# A minibinder for the helix and strand edge of a DUF1937 protein

A tryptophan on one of the target's helices marks this site, with a pair of leucines further along the helix and the edge of a β-strand nearby. The target is a DUF1937 family protein from Paracoccaceae, possibly a single domain of it, and the binder was an 86-residue miniprotein. Every structure and every effect on binding described here was computed, not measured.

Target sequence: PERVAKHAAGLVYVSAPYLEKVQIRGAWRFERSVGCSTEASRERLRLAACGVTTVCPAVDMAEMAHARAALHREDEAPDPLDAAYWRAWSNPLLSAARLIAVPAIPGWDSCALVWRDLRFALTYNLPVHVYGGLE

Starting binder: MAYTRERAESYLRLLRLGPRRGEIVTEVDLEKDTVYVYLIDENRAVAVRFSDVEGLPPDAELPIDEDAEDEAKRAFRESGRIEFPD

Predicted complex (target, then binder):
Amino acid sequence: PERVAKHAAGLVYVSAPYLEKVQIRGAWRFERSVGCSTEASRERLRLAACGVTTVCPAVDMAEMAHARAALHREDEAPDPLDAAYWRAWSNPLLSAARLIAVPAIPGWDSCALVWRDLRFALTYNLPVHVYGGLE
Amino acid sequence: MAYTRERAESYLRLLRLGPRRGEIVTEVDLEKDTVYVYLIDENRAVAVRFSDVEGLPPDAELPIDEDAEDEAKRAFRESGRIEFPD
Repeated sequence: PERVAKHAAGLVYVSAPYLEKVQIRGAWRFERSVGCSTEASRERLRLAACGVTTVCPAVDMAEMAHARAALHREDEAPDPLDAAYWRAWSNPLLSAARLIAVPAIPGWDSCALVWRDLRFALTYNLPVHVYGGLE
Repeated sequence: MAYTRERAESYLRLLRLGPRRGEIVTEVDLEKDTVYVYLIDENRAVAVRFSDVEGLPPDAELPIDEDAEDEAKRAFRESGRIEFPD
């Protein structure tokens, strides 16, 4: 994380897994969503401690899903598992990023939204910093 | 700058070096069909050619160009993204 802080000359986009981890048999699970948000937030805190400003769509998606569950039962809010919606919602954040940080949270390399972020980085030569513990 | 699904999958496979080799940072040069990788824990810069990765099985070892360290360091220096210690 310290080396990200040395080289982050702008907005850092944290790419963390969500959709695949927050469901059981296609059903969205609140407690799993809290877990995913917590895992991603811990990594964001580590970066913040080094002076790095981040955005993390997984955290924002989780918070909006939690608000949907708590405050409204109407279909006006997007389905927490609607991948196409979340891809479109996060596009401006991804486009503004100067670096993509990928903490090696379990499931990072099998998550469709993380894969989308990495394809973007490949296409536009956006630096990717992959870090975290080994298993 | 066009890519294929196979090339994108090869890029993802390359990124899995991070959990195995420590932290990594990438620099992509599509004109040279090359990804430069800084292996932070090893303090080394290496190159991986897409032509060498395409078609490999998912569990194959990545062919790292051990002789391209100077090229890789130049790429990172020119981008200004990594400062190598003196």

In the starting model, the binder's first helix lay against the target's Trp108, Trp115, Leu118 and Leu122, and binder Arg16 formed a salt bridge with target Asp109. The binder's first strand paired with the target strand running from Val128 to Val130. Each round edited the running best and was compared with it.

## The first strand and first helix

Round 1 made I24N, which ranked far lower. Ile24, in the binder's first strand, had hydrogen-bonded backbone to backbone with the target's Val130 and also rested against it. The variant could not be placed reliably on the target. Asparagine is polar and a poorer strand former, so it probably suited neither role.

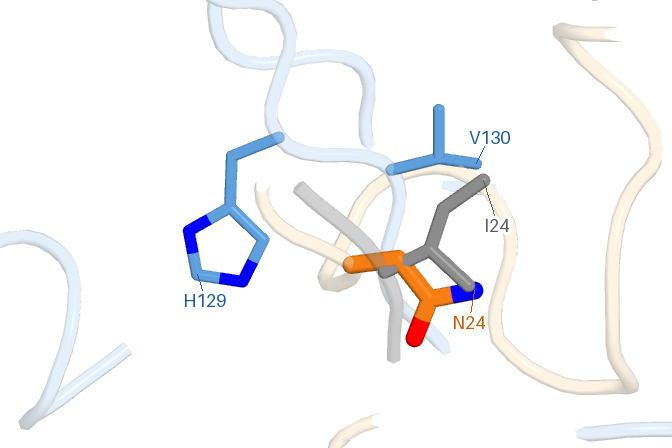
I24N laid onto the earlier design's pose near His129 and Val130, with the old side chain gray, the new one orange and target residues blue. Each close-up shows one of several predicted models, with close polar atoms joined by dashes; a bond that most other predictions lack is treated as absent in the text.

Y11W, in round 2, ranked worse. Tyr11 on the first helix had leaned on the target's Leu122, whereas the tryptophan variant had no dependable binding pose. The larger ring may not have fitted the space.

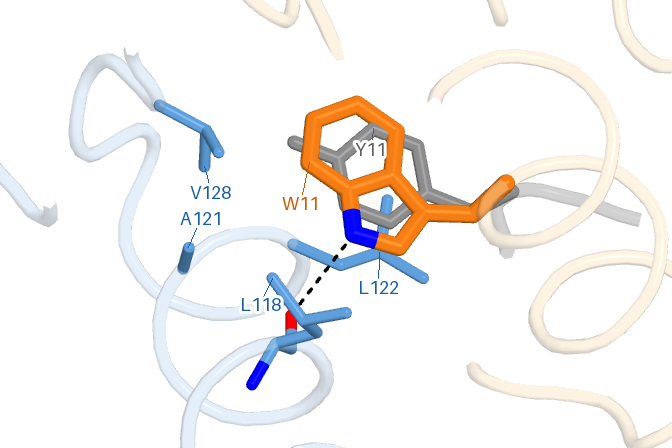
Y11W beside the target's Leu118, Ala121, Leu122 and Val128.

In round 3, P19A ranked far higher and became the running best. Pro19 in the first helix had sat against the target's Trp108, while alanine only grazed Trp108, Val130 and Gly133. Binder Leu15 also lost its contact with Val130, and Arg16 its contact with Trp108. These losses do not explain the gain. Alanine restores the backbone NH that proline lacks, and may have let the helix settle more comfortably.

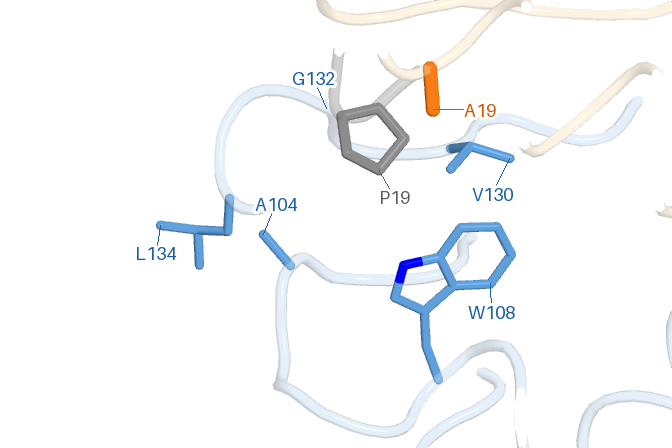
P19A with the target's Trp108, Val130 and Gly132.

## Along the paired strands

Round 4 combined E23M with D29S and ranked far worse. Glu23, in the loop leading into the binder's first strand, had hydrogen-bonded to the target's His129 and lain against Tyr131. Asp29, in that strand, had no lasting contact with the target. The variant's placement was uncertain, and although losing the Glu23 hydrogen bond was a plausible cause, the edits were not separated.

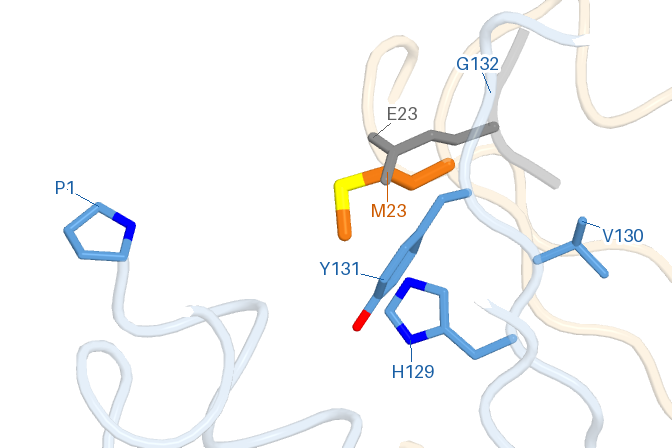
E23M near the target's Pro1, His129 and Tyr131.

E27L and K73V together ranked better in round 5, and both were carried forward. Leu27 in the first strand met the target's Pro127 as glutamate had, offering a nonpolar partner for the proline ring. Position 73, in the second helix, stayed clear of the target, and binder Tyr3 lost its contact with target Thr123. The better match to Pro127 may have helped, but neither edit can be credited alone.

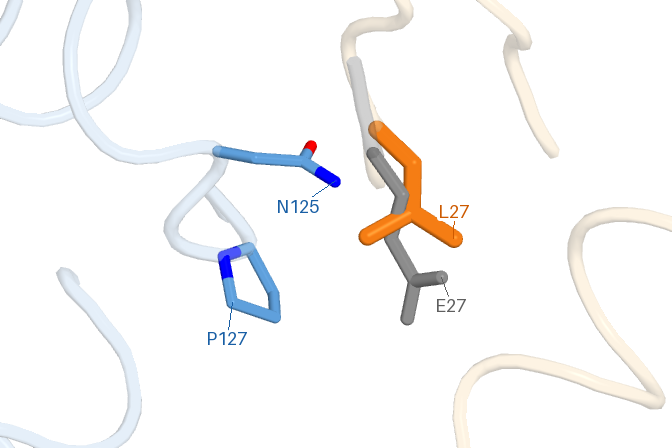
E27L beside the target's Asn125 and Pro127.

Round 6 tried E23L, which was predicted to destabilize the complex greatly. The loop glutamate had touched the target's Pro1, His129 and Tyr131, with a hydrogen bond to the histidine. With leucine, no convincing pose emerged. This lone edit suggested that a hydrocarbon side chain could not replace the carboxylate.

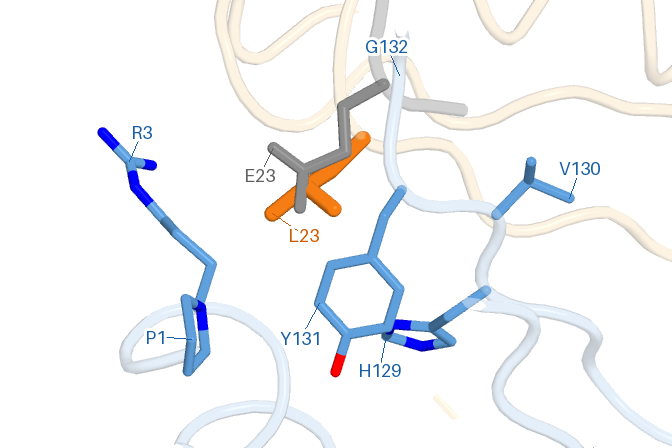
E23L among the target's Pro1, Arg3, His129 and Tyr131.

The pair E23R and V25P ranked far lower in round 7. Arginine reversed the charge of the residue bonded to the target's His129, while proline replaced a strand valine that had nestled against target Val4 and His129. Proline tends to disrupt strands, so either edit could explain why the binder no longer docked reliably.

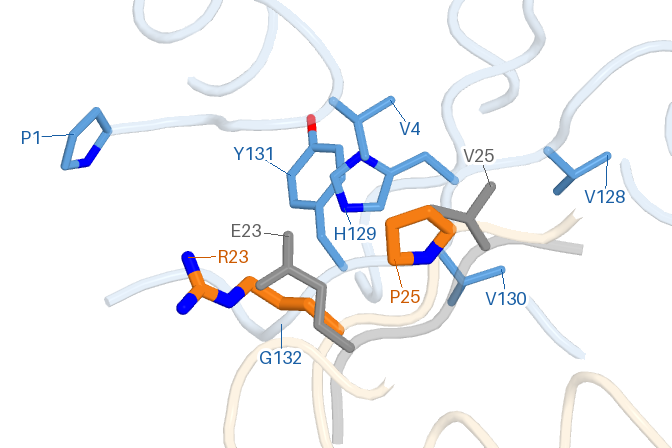
E23R and V25P near the target's Val4, His129 and Tyr131.

G22A left the ranking essentially unchanged in round 8 and was not kept. The loop glycine had brushed the target's Val130, Tyr131 and Gly132, and alanine just as lightly brushed Val130, Gly132 and Gly133. Binder Phe50 lost its contact with target Leu122. The added methyl group apparently found little to hold.

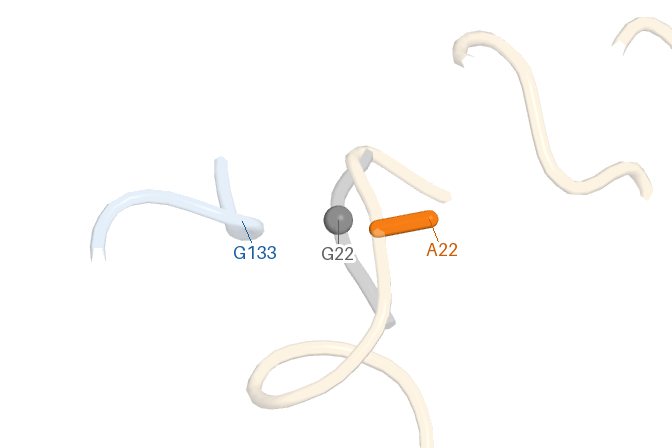
G22A next to the target's Gly133.

## The binder's body and the rim of the site

Round 9 brought R7Q, A45V, E69Y and A75V, which ranked higher and were all retained. Arg7 in the first helix had just reached the target's Leu122, but glutamine made no persistent contact. Neither did position 45 in the third strand or positions 69 and 75 in the second helix, before or after. Binder Arg16 regained its contact with target Trp108. The benefit may have come indirectly through the binder's fold, and could not be assigned to one edit.

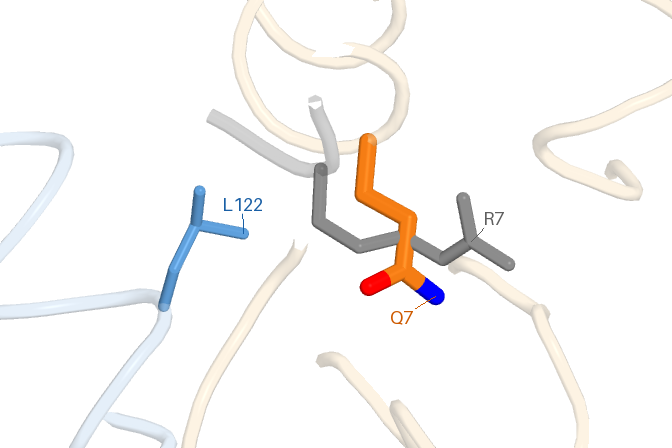
R7Q near the target's Leu122.

E23V with G80K, in round 10, ranked worse. Val23 kept the contact with the target's Tyr131 but could not make glutamate's hydrogen bond to His129, and binder Ile40 also lost touch with that histidine. Lys80, in a loop near the binder's C-terminus, skimmed target Arg98, where glycine had made no regular contact. Both the missing carboxylate and the pairing of like charges could have contributed.

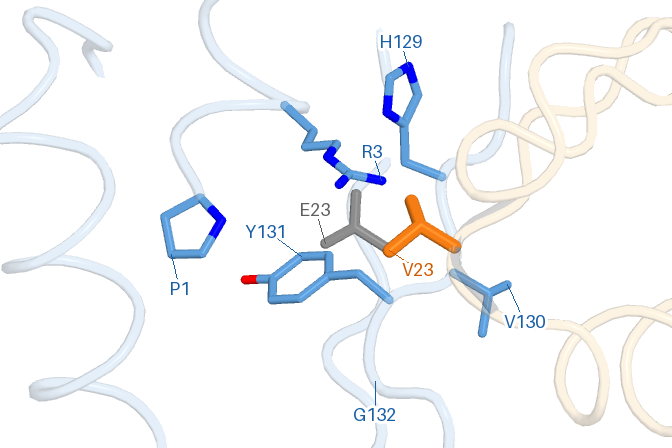
E23V with the target's Pro1, His129 and Tyr131.

Round 11 introduced Y38L and E83L, which were predicted to stabilize the complex and entered the running best. In the second strand, Leu38 gave up tyrosine's faint contact with the target's Arg3. In the C-terminal loop, Leu83 lay against target His7, replacing a hydrogen bond from the Glu83 backbone. Elsewhere, binder Leu15 regained Val130, while Leu12 lost Asp109, Arg16 lost Trp108 and Ile40 lost His129. Covering the histidine ring with a nonpolar side chain may have helped, though E83L was never tested alone.

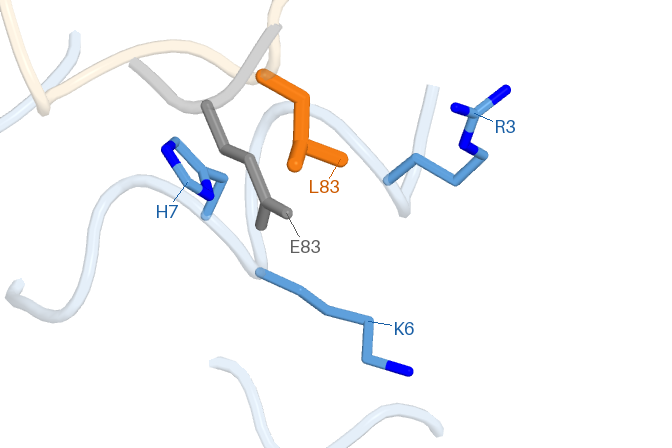
E83L beside the target's Arg3, Lys6 and His7.

## Around the target's His129 and Pro127

E23Y ranked lower in round 12. In the running best, Glu23 touched the target's Pro1 and Tyr131 and shared a backbone hydrogen bond with the latter. Tyrosine touched Arg3 and Tyr131 without that bond. Binder Ile40 gained target Arg3 and Ile82 gained His7, but Val25 lost Val4. The bulky neutral ring seemed a poorer match than an acid for a corner bordered by histidine and arginine.

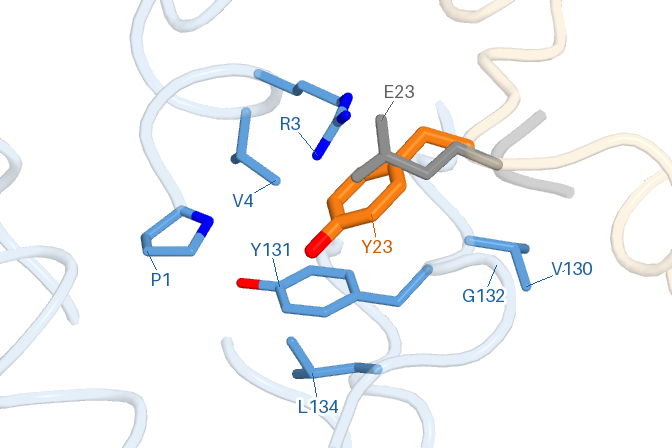
E23Y near the target's Pro1, Arg3, Val4 and Tyr131.

In round 13, R81L ranked about level and was set aside. Arginine and leucine both rested on the target's Pro127 from the binder's C-terminal loop, suggesting that this contact did not need a positive charge.

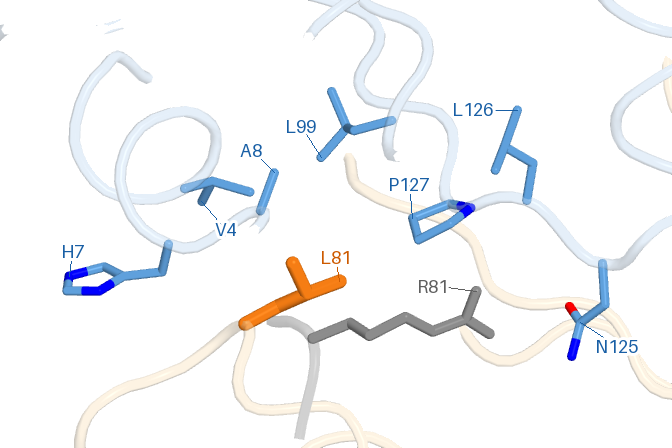
R81L with the target's His7, Leu99 and Pro127.

Round 14 joined Y11L, L15M, V25A and R81F, and the result ranked far worse. On the first helix, Tyr11 had met the target's Leu122, and Leu15 had met Trp108, Leu118 and Val130. Val25 in the strand had covered Val4 and His129, and Arg81 in the loop had touched Pro127. The variant had no trustworthy pose. All the replacements were hydrophobic, so shape probably mattered too, but no single edit could be blamed.

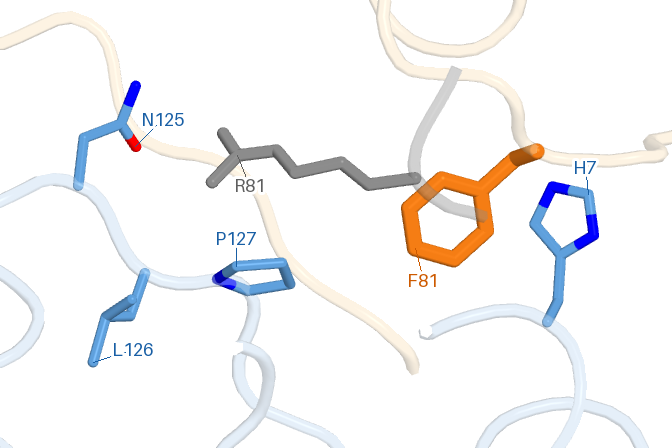
R81F laid onto the earlier design's pose near the target's His7, Asn125, Leu126 and Pro127.

E23T and I82Y were predicted to destabilize the complex in round 15. Thr23 still touched the target's Tyr131, but lacked glutamate's backbone bond to it and the contact with Pro1. Loop residue 82 moved from target Pro127 to His7 and His129, hydrogen-bonding to the latter. Binder Ile40 gained Arg3 and Arg81 bonded to the Arg98 backbone, while Val25 lost Val4. The new contacts may have been too little to offset losing the acid.

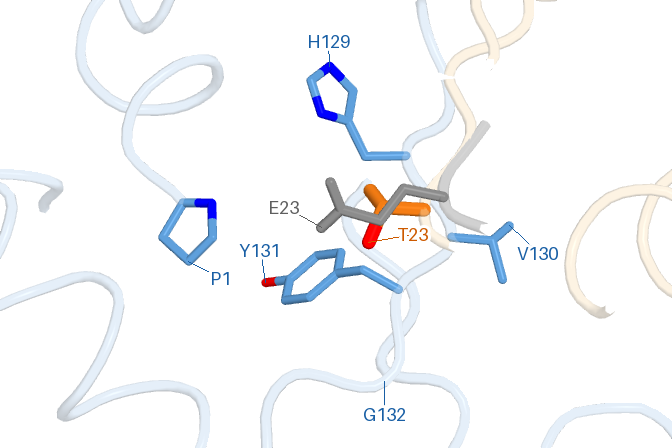
E23T near the target's Pro1, His129 and Tyr131.

Round 16 paired V25F with R81Q and ranked worse. The strand phenylalanine kept the target's His129 and reached Leu99 and Pro127, but gave up Val4. Gln81 stayed on Pro127, as arginine had. Binder Arg16 regained Trp108 and Ile40 regained His129, while Leu15 lost Val130. The large ring may have shifted the binder, although its effect was not isolated.

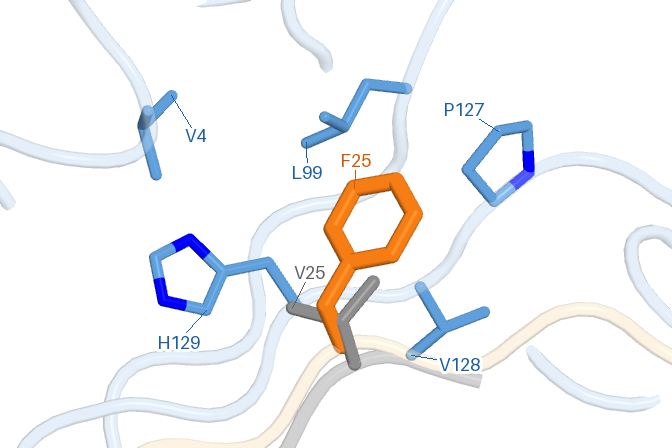
V25F among the target's Val4, Leu99, Pro127 and His129.

## The helix face and the flanking loops

Y11A with L12N ranked far lower in round 17. These neighbours on the first helix had covered the target's Leu122 and Trp115, respectively, and the variant could not be positioned with any certainty. Shrinking one and making the other polar probably removed much of the helix's hydrophobic grip.

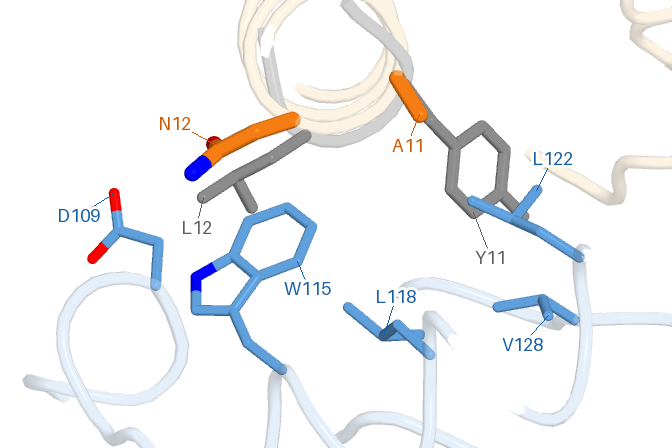
Y11A and L12N facing the target's Trp115, Leu118 and Leu122.

In round 18, E23D with R81N made no clear difference to the ranking and was not adopted. Asp23 gave up the target's Pro1 and the backbone bond to Tyr131, but touched His129 and Tyr131 and hydrogen-bonded to His129 and the Gly132 backbone. Asn81 left Pro127 for glancing contacts with His7, Ala8, Ala9 and Arg98, and binder Arg16 regained Trp108. This was the only variant at position 23 that held its rank, consistent with a preference for an acid.

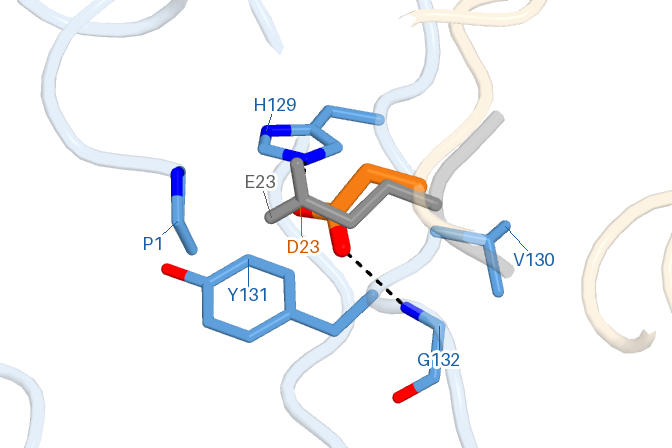
E23D with the target's His129, Tyr131 and Gly132.

## What this target wants

The overall best came from round 11 and carried R7Q, P19A, E27L, Y38L, A45V, E69Y, K73V, A75V and E83L. It ranked far above the start, and its interface was predicted with confidence.

Final binder: MAYTREQAESYLRLLRLGARRGEIVTLVDLEKDTVYVLLIDENRVVAVRFSDVEGLPPDAELPIDEDAYDEAVRVFRESGRILFPD

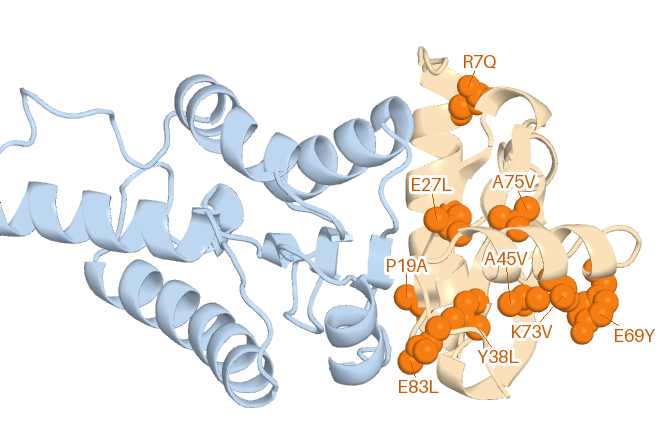
The whole final complex, with the target pale blue, the binder pale orange and side chains that differ from the start as orange spheres.

The predictions favored a binder helix with a closely fitted hydrophobic face: Tyr11 against the target's Leu122, Leu12 against Trp115, and Leu15 against Trp108, Leu118 and Val130. The Arg16 salt bridge to Asp109 persisted but was never tested. Alanine was strongly preferred to proline at position 19, and in the final model its backbone bonded to target Gly133.

Beside the helix, the models favored a strand paired with the target's Val128 to Val130, with hydrophobic Ile24 on Val130 and compact Val25 on Val4 and His129. Position 23 did best with an acid near His129 and Tyr131. Leucines facing target Pro127 and His7, at binder positions 27 and 83, belonged to improved designs, though always with other edits. Positions 22 and 81 tolerated some change without gain.

The predictions argued against asparagine at position 24, tryptophan at 11 and neutral side chains at 23. On the less direct evidence of combined edits, they also disfavored arginine at 23, changing the size or backbone geometry of Val25, and trimming the helix's hydrophobic face or making it polar.